# Reading a Glycine Loop and a Charged Helix: A Nanobody Case Study

G15 is the most distinctive residue of this site. A glycine has no side chain to offer, so what it shows a binder is mostly bare backbone. It sits in a loop of the target, a tail-completion protein from a tailed bacteriophage, with M16 and N17 beside it and P30 nearby. Alongside runs a helical surface rich in charge: E67, K72, E75, E78 and K79, with L68 and T71 among them.

The binder is a nanobody, a single antibody domain that makes contact through three loops, CDR1, CDR2 and CDR3. Residues are numbered sequentially along each chain as shown, not by an antibody scheme.

Target sequence: MIEIDLKNDLESSMGMNAYPIKIPQNAAYPAIVYKEISNGRNDDSNLDSSNLRNKYYEIVIVTPDSELVITKKNELIEKYEGFSGTMGETDIFISRIESSVPTFDNAQQNFEYNITIKFTENI

Starting nanobody: EVQLLESGGGLVQPGGSLRLSCAASGRLFSAYIMAWFRQAPGKERELVSEITIGGSTKYADSVKGRFTISRDNSKNTLYLQMNSLKPEDTAVYYCNARIYKNGEQVNYWGQGTLVTVSS

Co-folded model of the target and the binder:
């Protein structure tokens, strides 16, 4: 499943824990949270007759260290922009960075980089 | 870029202990996944232990329960506490720092420190 394979790929490459949907209350930083999201357009209709499927993921890097969050955002972009190959058991035809947006969580005093990635999967 | 310098190796009797240190220079040590590798004479280099930027650790089966990896980001230093040393732990121990850069993993290596476990 791409969700499990993405978790493992993020953890091994970025060197920090990755959590689905939300970061647990007592988790150590730095951390990644990721979730599947819908594109406002349905790109899957353009792939109905193929073995290709698009999935969009929001991936957020979270840490109180501003220099670290920027460093790790750049690493993540370099890893996934134009990636083609095997991610665990998931075969990625191509992945693309769709957006990257910094924010700051005043309540937790954390810097965040929100990266949206389109994964085009061979199924 | 990071430069790595190991220290703390030496001659020790079986059952003894040593603490290895790896001093890192360069920016943002906290962004690197750190590891210890070792290479015994005539053998391939093998992973001994790894510590992530968030502090999660893993160990080769042959050293579990005897060795402890740790890092101190305020001192840019990686450590390996080696207890209950055996003759088969004799090797050159290498510090490794790993980061993703320019679309690929990049590894930096120290020059190594010799650990000899002998009666």
């Amino acid at each position: 499943m791409i969700e499990i394979d993405l978790k493992n790929d993020l953890e091994s490459s970025m060197g920090m824990n990755a959590y689905p949907i939300k970061i647990p209350q007592n988790a150590a930083y730095p951390a990644i949270v990721y979730k599947e999201i819908s594109n406002g357009r349905n790109d899957d209709s353009n792939l109905d007759s193929s073995n290709l499927r698009n999935k969009y993921y929001e991936i957020v890097i979270v840490t109180p260290d501003s220099e670290l969050v920027i460093t790790k955002k750049n690493e993540l972009i370099e890893k996934y922009e134009g990636f083609s190959g095997t991610m665990g058991e998931t075969d990625i035809f191509i992945s693309r960075i769709e957006s990257s947006v910094p924010t700051f969580d005043n309540a937790q005093q954390n810097f965040e980089y929100n990266i949206t990635i389109k994964f085009t999967e061979n199924i | 870029e990071v430069q790595l310098l190991e220290s703390g190796g030496g001659l020790v009797q079986p059952g003894g202990s040593l603490r290895l240190s790896c001093a890192a220079s360069g920016r943002l040590f906290s962004a690197y996944i750190m590891a210890w590798f070792r290479q015994a004479p005539g053998k391939e280099r093998e992973l001994v232990s790894e510590i992530t930027i968030g502090g999660s650790t893993k160990y080769a089966d042959s050293v579990k329960g005897r060795f402890t990896i740790s890092r101190d980001n305020s001192k840019n230093t990686l450590y390996l506490q080696m207890n209950s040393l055996k003759p088969e732990d004799t090797a050159v121990y290498y510090c490794n720092a790993r980061i993703y850069k320019n679309g690929e993993q990049v590894n930096y290596w120290g020059q190594g420190t010799l650990v000899t476990v002998s009666s």

In the starting model, CDR2 covered the glycine loop. The binder's I53 and G54 paired backbone to backbone with G15, and T52 rested against it. CDR1 supplied R27, in a salt bridge with E67, along with L28, A31 and I33. CDR3 lay along the charged helix, with I99 and Y100 against E75 and the backbones of Y100 and N102 hydrogen-bonded to E75 and E78.

All structures and outcomes here are computed, not measured; no experiment has confirmed any of them. Each round changed the working design, the best one so far, and was compared with it.

## 1. S56Y

The first mutation replaced the small serine at CDR2 position 56 with tyrosine. It was a poorer predicted binder, so the working design stayed as it was. S56 had sat at the edge of the interface, only lightly in contact with the target's N17. With Y56, the model no longer placed the binder with confidence. Tyrosine is far bulkier than serine, and the likeliest reason is that this edge had little room for it.

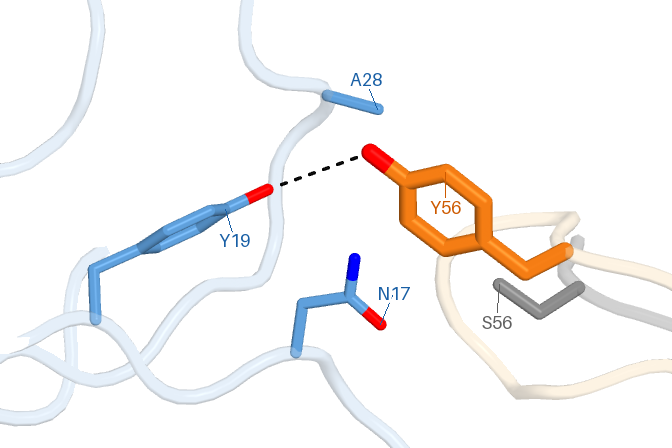
Close-up of S56Y with target residues N17, Y19 and A28; the old side chain is gray, the new one orange and the target's residues blue. In every panel, a dashed line is a polar contact in that particular model; the description keeps to bonds found in a majority of the models.

## 2. T52E and Y100S

Two mutations came together here: T52E in CDR2 and Y100S in CDR3. The pair was predicted to impair binding, and neither was kept. T52 had rested against G15, while Y100 had lain against E75 and K79, its backbone hydrogen-bonded to E75. The double mutant gave no reliable placement for either residue. Serine gives up tyrosine's broad aromatic surface, and glutamate brings a negative charge to the glycine loop. Either could have done the harm, and this round cannot separate them.

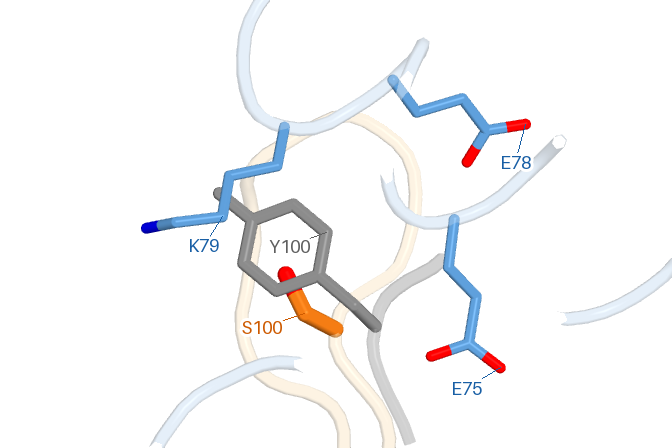
Close-up of Y100S, laid onto the earlier design's pose, with target residues E75, E78 and K79.

## 3. R98Y

At the start of CDR3's contact region, R98Y exchanged a flexible, positively charged side chain for a rigid aromatic one. The modelled interaction got weaker, and R98 was retained. The arginine had made only slight contact with the target's S12, so there was no strong bond to lose. The variant's pose was uncertain, and the contacts do not explain why the change hurt.

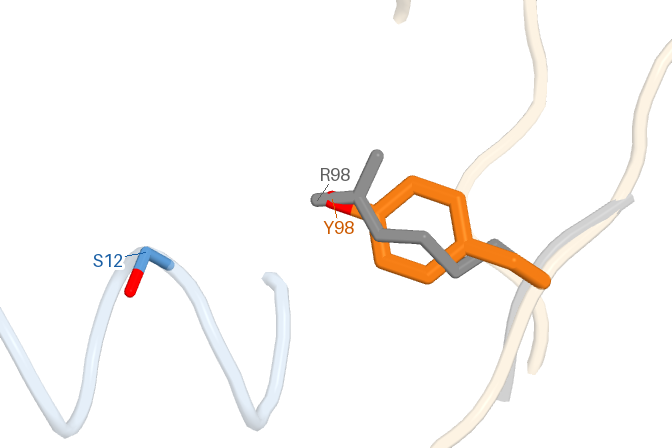
Close-up of R98Y, laid onto the earlier design's pose, with target residue S12.

## 4. I53G

I53G removed the whole side chain from the middle of CDR2. It was predicted to impair binding, and the working design kept its isoleucine. I53 had done two jobs: its backbone paired with that of G15, and its side chain lay against M16, P30 and K72. A glycine can in principle still offer the backbone, but it has nothing to fill the space between those three residues. That loss of greasy surface probably explains the result, though the variant had no dependable pose to confirm it.

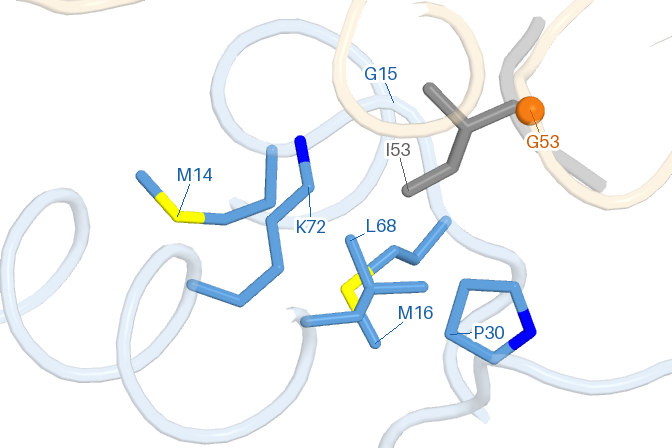
Close-up of I53G with target residues M14, G15, M16, P30, L68 and K72.

## 5. S30W

S30W put the largest natural side chain in place of a small one in CDR1. The result was a much poorer predicted binder, and S30 stayed. The serine had only brushed the target's D65 and L68. With tryptophan, the model lost confidence in how the two proteins fit together. Sheer size is the plausible cause: a residue that fits closely beside the target without gripping it may have no space to grow.

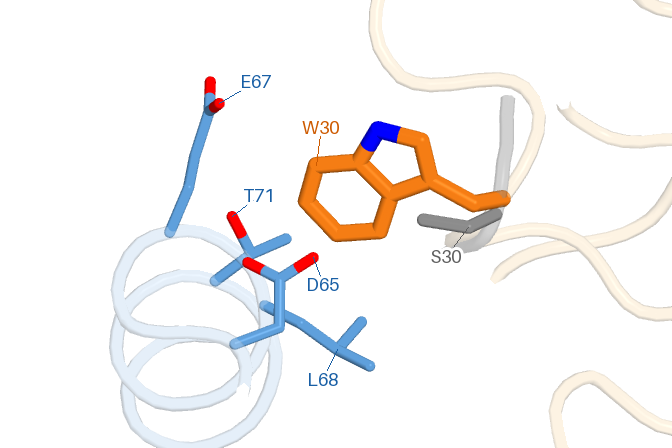
Close-up of S30W with target residues D65, E67, L68 and T71.

## 6. K101Y

In CDR3, K101Y replaced a positively charged lysine with a neutral aromatic residue. The modelled interaction became much weaker, and the mutation was dropped. K101 had touched E78 only lightly, but opposite charges attract even without a well-formed salt bridge. Losing that positive charge beside an acidic residue may account for part of the drop. The variant's placement was too uncertain to say more.

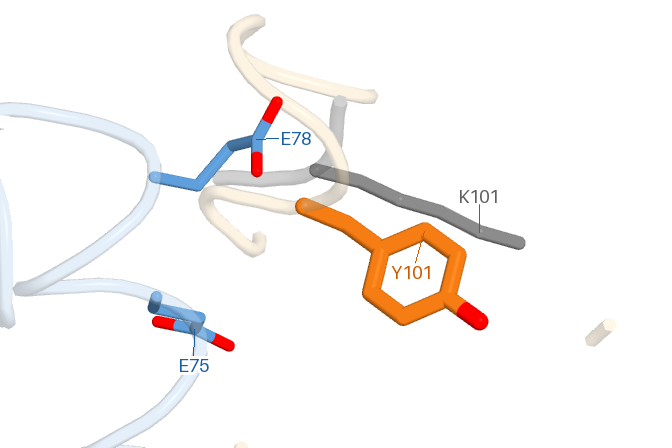
Close-up of K101Y with target residues E75 and E78.

## 7. L28I and I53G

This round joined L28I, a subtle change of shape in CDR1, to I53G, already seen alone in round 4. The pair made a poorer predicted binder, and the working design was again unchanged. L28 had rested on E67 and T71, and I53 on M16, P30 and K72. Neither replacement was placed with confidence. Since I53G was unfavorable by itself, the missing side chain at 53 could be enough to explain the outcome; what L28I contributed is unknown.

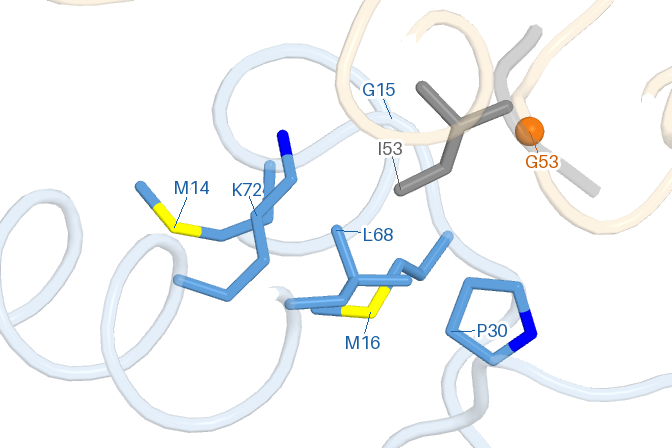
Close-up of I53G with target residues M14, G15, M16, P30, L68 and K72.

## 8. I53L

I53L kept position 53 greasy and of the same size, moving only the branch point of the side chain. It was predicted to improve binding, and L53 entered the working design. The backbone pairing with G15 survived, as did the contacts with P30 and K72. The leucine also lay against G15 itself, while the isoleucine's contact with M16 was gone. With one contact traded for another, the list does not fully explain the gain; a slightly better fit of leucine's shape is a reasonable guess.

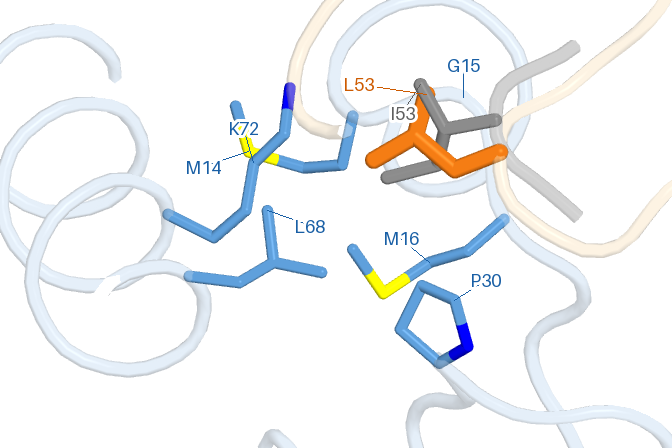
Close-up of I53L with target residues M14, G15, M16, P30, L68 and K72.

## 9. N102K

N102K introduced a positive charge near the target's acidic E78. Predicted binding was essentially unchanged, and N102 was kept. Before and after, the residue's backbone made a hydrogen bond to E78. That bond does not depend on the identity of the side chain, which would explain why the swap mattered so little. The lysine's charge formed no salt bridge in the model.

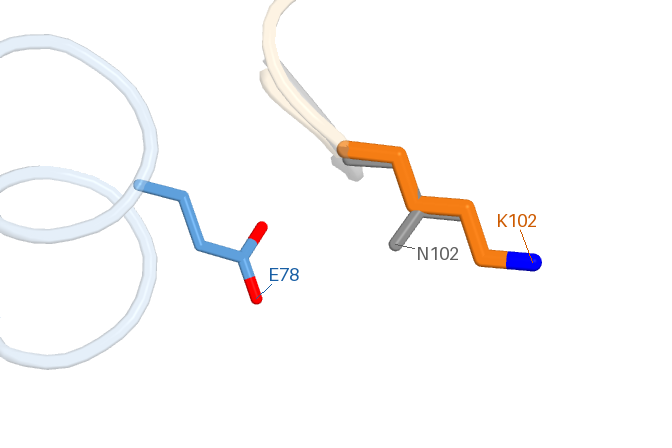
Close-up of N102K with target residue E78.

## 10. S56Q

Position 56 was revisited with S56Q, a longer side chain that is still polar. The prediction showed no meaningful difference, so the serine remained. In the working design S56 now made a hydrogen bond to N17; Q56 lay against N17 without one. Glutamine's extra contact surface may have offset the lost bond. Unlike the much larger tyrosine of round 1, it was tolerated here.

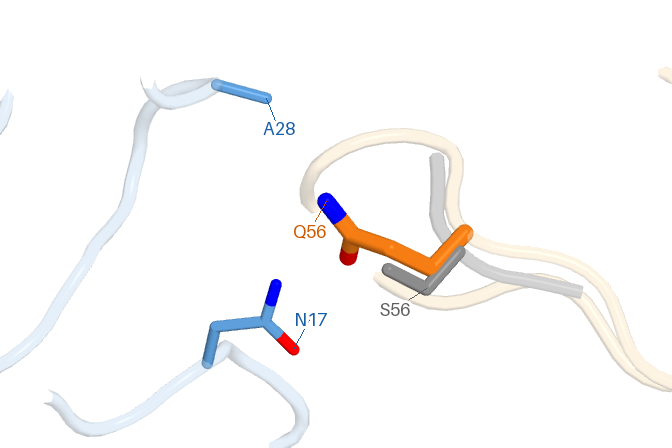
Close-up of S56Q with target residues N17 and A28.

## 11. Y100R

Y100R exchanged CDR3's aromatic side chain for a long, positively charged one. It was a far poorer predicted binder, and Y100 was retained. The tyrosine had rested on S13, E75 and K79. An arginine might have been drawn to E75, but it would also have met the like charge of K79, and it lacks tyrosine's aromatic ring. Those two drawbacks plausibly outweighed the attraction, though the model settled on no clear arrangement.

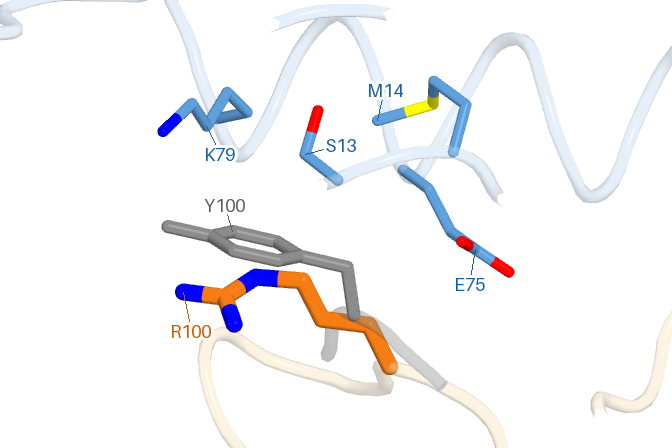
Close-up of Y100R with target residues S13, M14, E75 and K79.

## 12. L28K and Y100R

Here Y100R returned, accompanied by L28K in CDR1. The combination was predicted to impair binding severely, and neither mutation was carried forward. L28 had lain against E67, L68 and T71, and Y100 against S13, E75 and K79; both replacements lacked a trustworthy pose. Y100R had already been very unfavorable alone, so it may account for this result too. Whether a lysine at 28 helps or harms cannot be read from the pair.

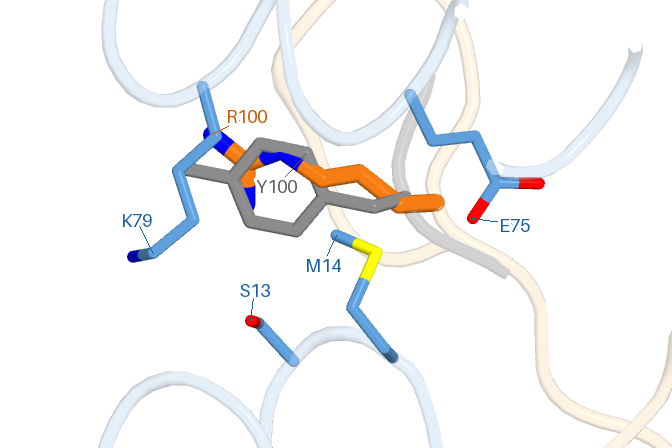
Close-up of Y100R with target residues S13, M14, E75 and K79.

## 13. G54L

G54L added a bulky greasy side chain at a CDR2 position that had none. The modelled interaction got much weaker, and the glycine stayed. G54 had passed close to G15, A28, Y29 and P30 without pressing on any of them. So near the target, a leucine probably had nowhere to go, and the predicted fit became unreliable.

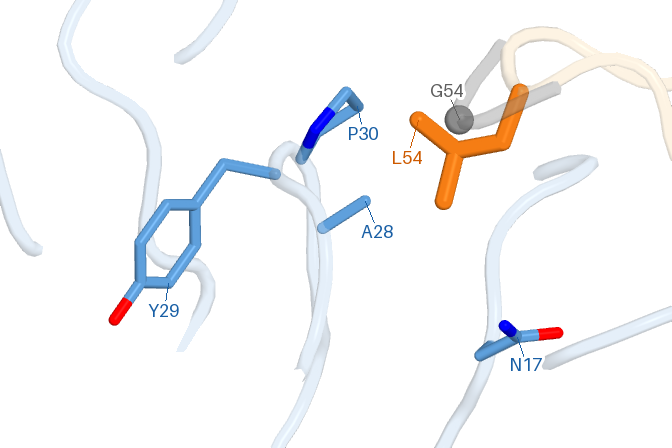
Close-up of G54L with target residues N17, A28, Y29 and P30.

## 14. I99Y

I99Y enlarged a CDR3 residue and made it aromatic. Predicted binding stayed about level, and I99 was kept. Both side chains rested on E75, so the local contact was preserved. Elsewhere, the salt bridge between the binder's R27 and the target's E67 disappeared from the model. Any benefit of the larger tyrosine may have been cancelled by that loss, but the contacts do not settle the matter.

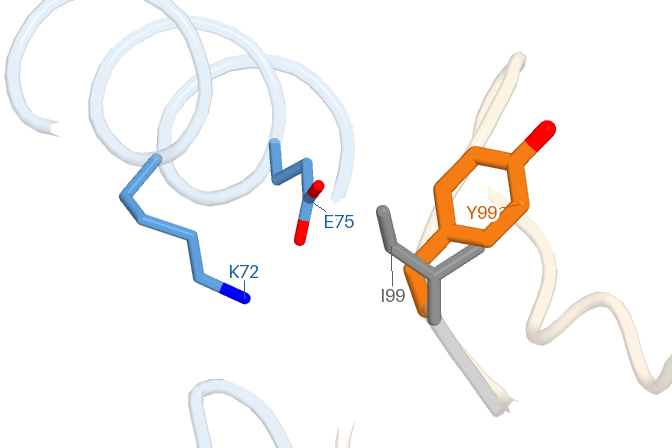
Close-up of I99Y with target residues K72 and E75.

## 15. T52N

T52N replaced threonine with asparagine, whose amide group can both give and accept hydrogen bonds. It was a far better predicted binder, and N52 joined L53 in the working design. The threonine had only rested against G15. The asparagine kept that contact and added a hydrogen bond to N17, the likely source of the gain.

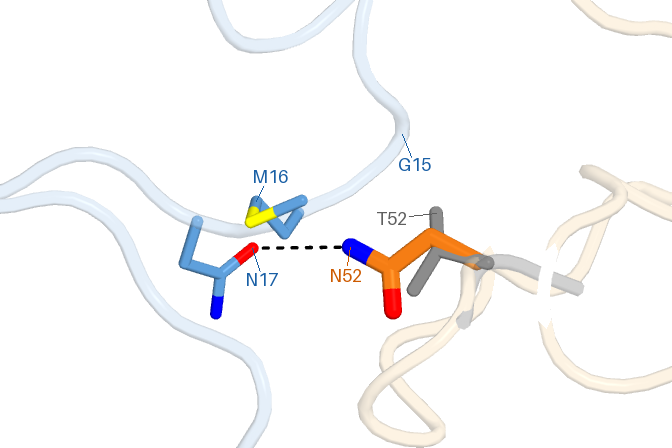
Close-up of T52N with target residues G15, M16 and N17.

## 16. N52L

N52L tested the same position with a side chain of similar size but no polar group. The modelled interaction became far weaker, and N52 was retained. L52 still lay against G15, but the hydrogen bond to N17 was gone. Contact with the glycine was evidently not enough in the model. Together with round 15, this points to the polar bond to N17 as what matters at position 52.

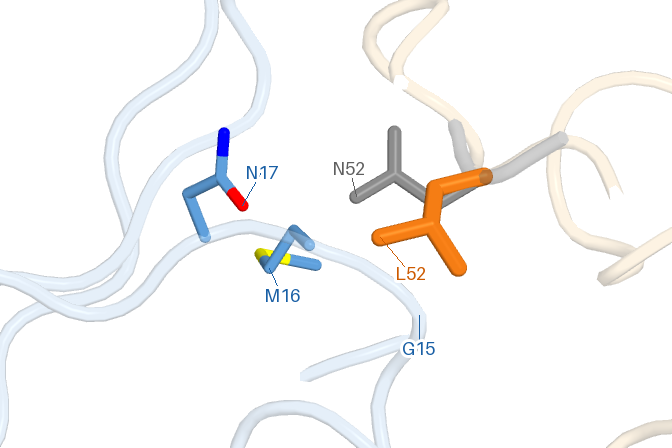
Close-up of N52L with target residues G15, M16 and N17.

## 17. I99R and N107D

Two CDR3 mutations arrived together: I99R, which added a positive charge, and N107D, which added a negative one. The pair was predicted to improve binding, and both entered the working design. I99 had rested on E75; R99 formed a salt bridge with it. Position 107 had no lasting contact with the target before or after. The new salt bridge is the more visible explanation, but D107 was never tested apart from it, so the credit remains shared.

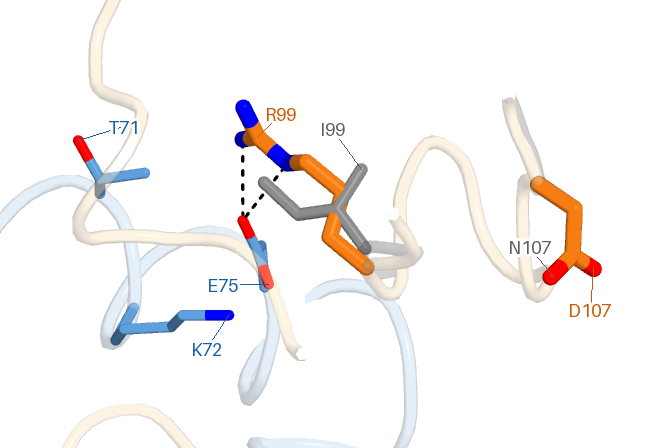
Close-up of I99R and N107D with target residues T71, K72 and E75.

## 18. L53I and R99I

This round returned two positions to isoleucine, L53I and R99I, leaving N52 and D107 in place. The result was a much poorer predicted binder, and the working design kept L53 and R99. I53 held its backbone pairing with G15 and even touched more residues than leucine had, adding M16 and L68. I99 rested on E75 but could not form the salt bridge. Losing that charge pairing may explain much of the fall, although the two reversals were not separated. More contacts, plainly, did not mean a better prediction.

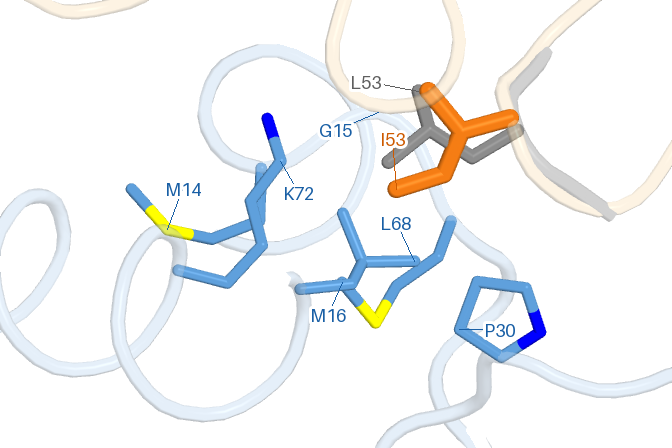
Close-up of L53I with target residues M14, G15, M16, P30, L68 and K72.

## The best design

The best design overall is the one that emerged from round 17. It carries T52N, I53L, I99R and N107D, and is predicted to bind far better than the starting nanobody.

Final nanobody: EVQLLESGGGLVQPGGSLRLSCAASGRLFSAYIMAWFRQAPGKERELVSEINLGGSTKYADSVKGRFTISRDNSKNTLYLQMNSLKPEDTAVYYCNARRYKNGEQVDYWGQGTLVTVSS

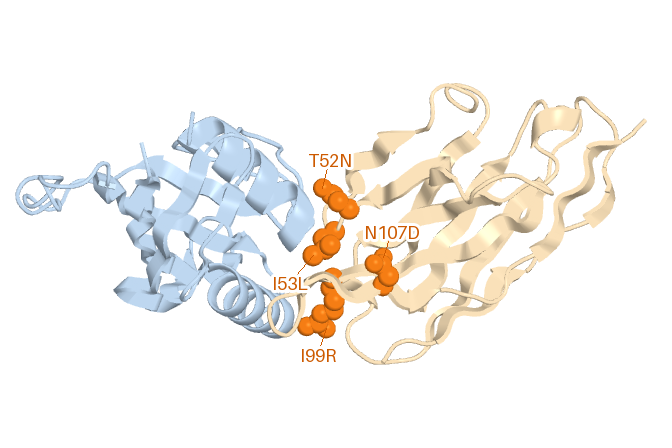
The whole final complex, with the target pale blue, the binder pale orange and the side chains that differ from the start shown as orange spheres.

## What this target wants from a binder

The predictions favor a CDR2 that follows the glycine loop closely. Position 52 wants a side chain that can hydrogen-bond to N17: asparagine did far better than threonine or leucine. Position 53 wants a greasy side chain against P30 and K72, with its backbone paired to G15. Leucine was favored over isoleucine in the one direct comparison, and glycine was unfavorable. Position 54 is best left as glycine, since leucine there was strongly disfavored. Position 56 accepts serine or glutamine near N17, but not tyrosine.

Along the helix, the predictions favor matching charge to charge. R27 faces E67 in the final model, and R99 faces E75, though the benefit of R99 was only seen alongside other changes. Position 100 favors tyrosine, which rests on S13, M14 and K79 in the final model; arginine was strongly disfavored. K101 is best kept near E78, and R98 is best kept too, for reasons the contacts leave open. At 102 the backbone makes the bond to E78, so asparagine and lysine served about equally well.

In CDR1, L28, A31 and I33 complete the contact surface, but no round isolated what they need. S30 should stay small, as tryptophan was strongly disfavored. The main things to avoid are bulk where the binder passes close to the target, a greasy side chain where N17 offers a hydrogen bond, and the assumption that a longer list of contacts means a stronger predicted interaction.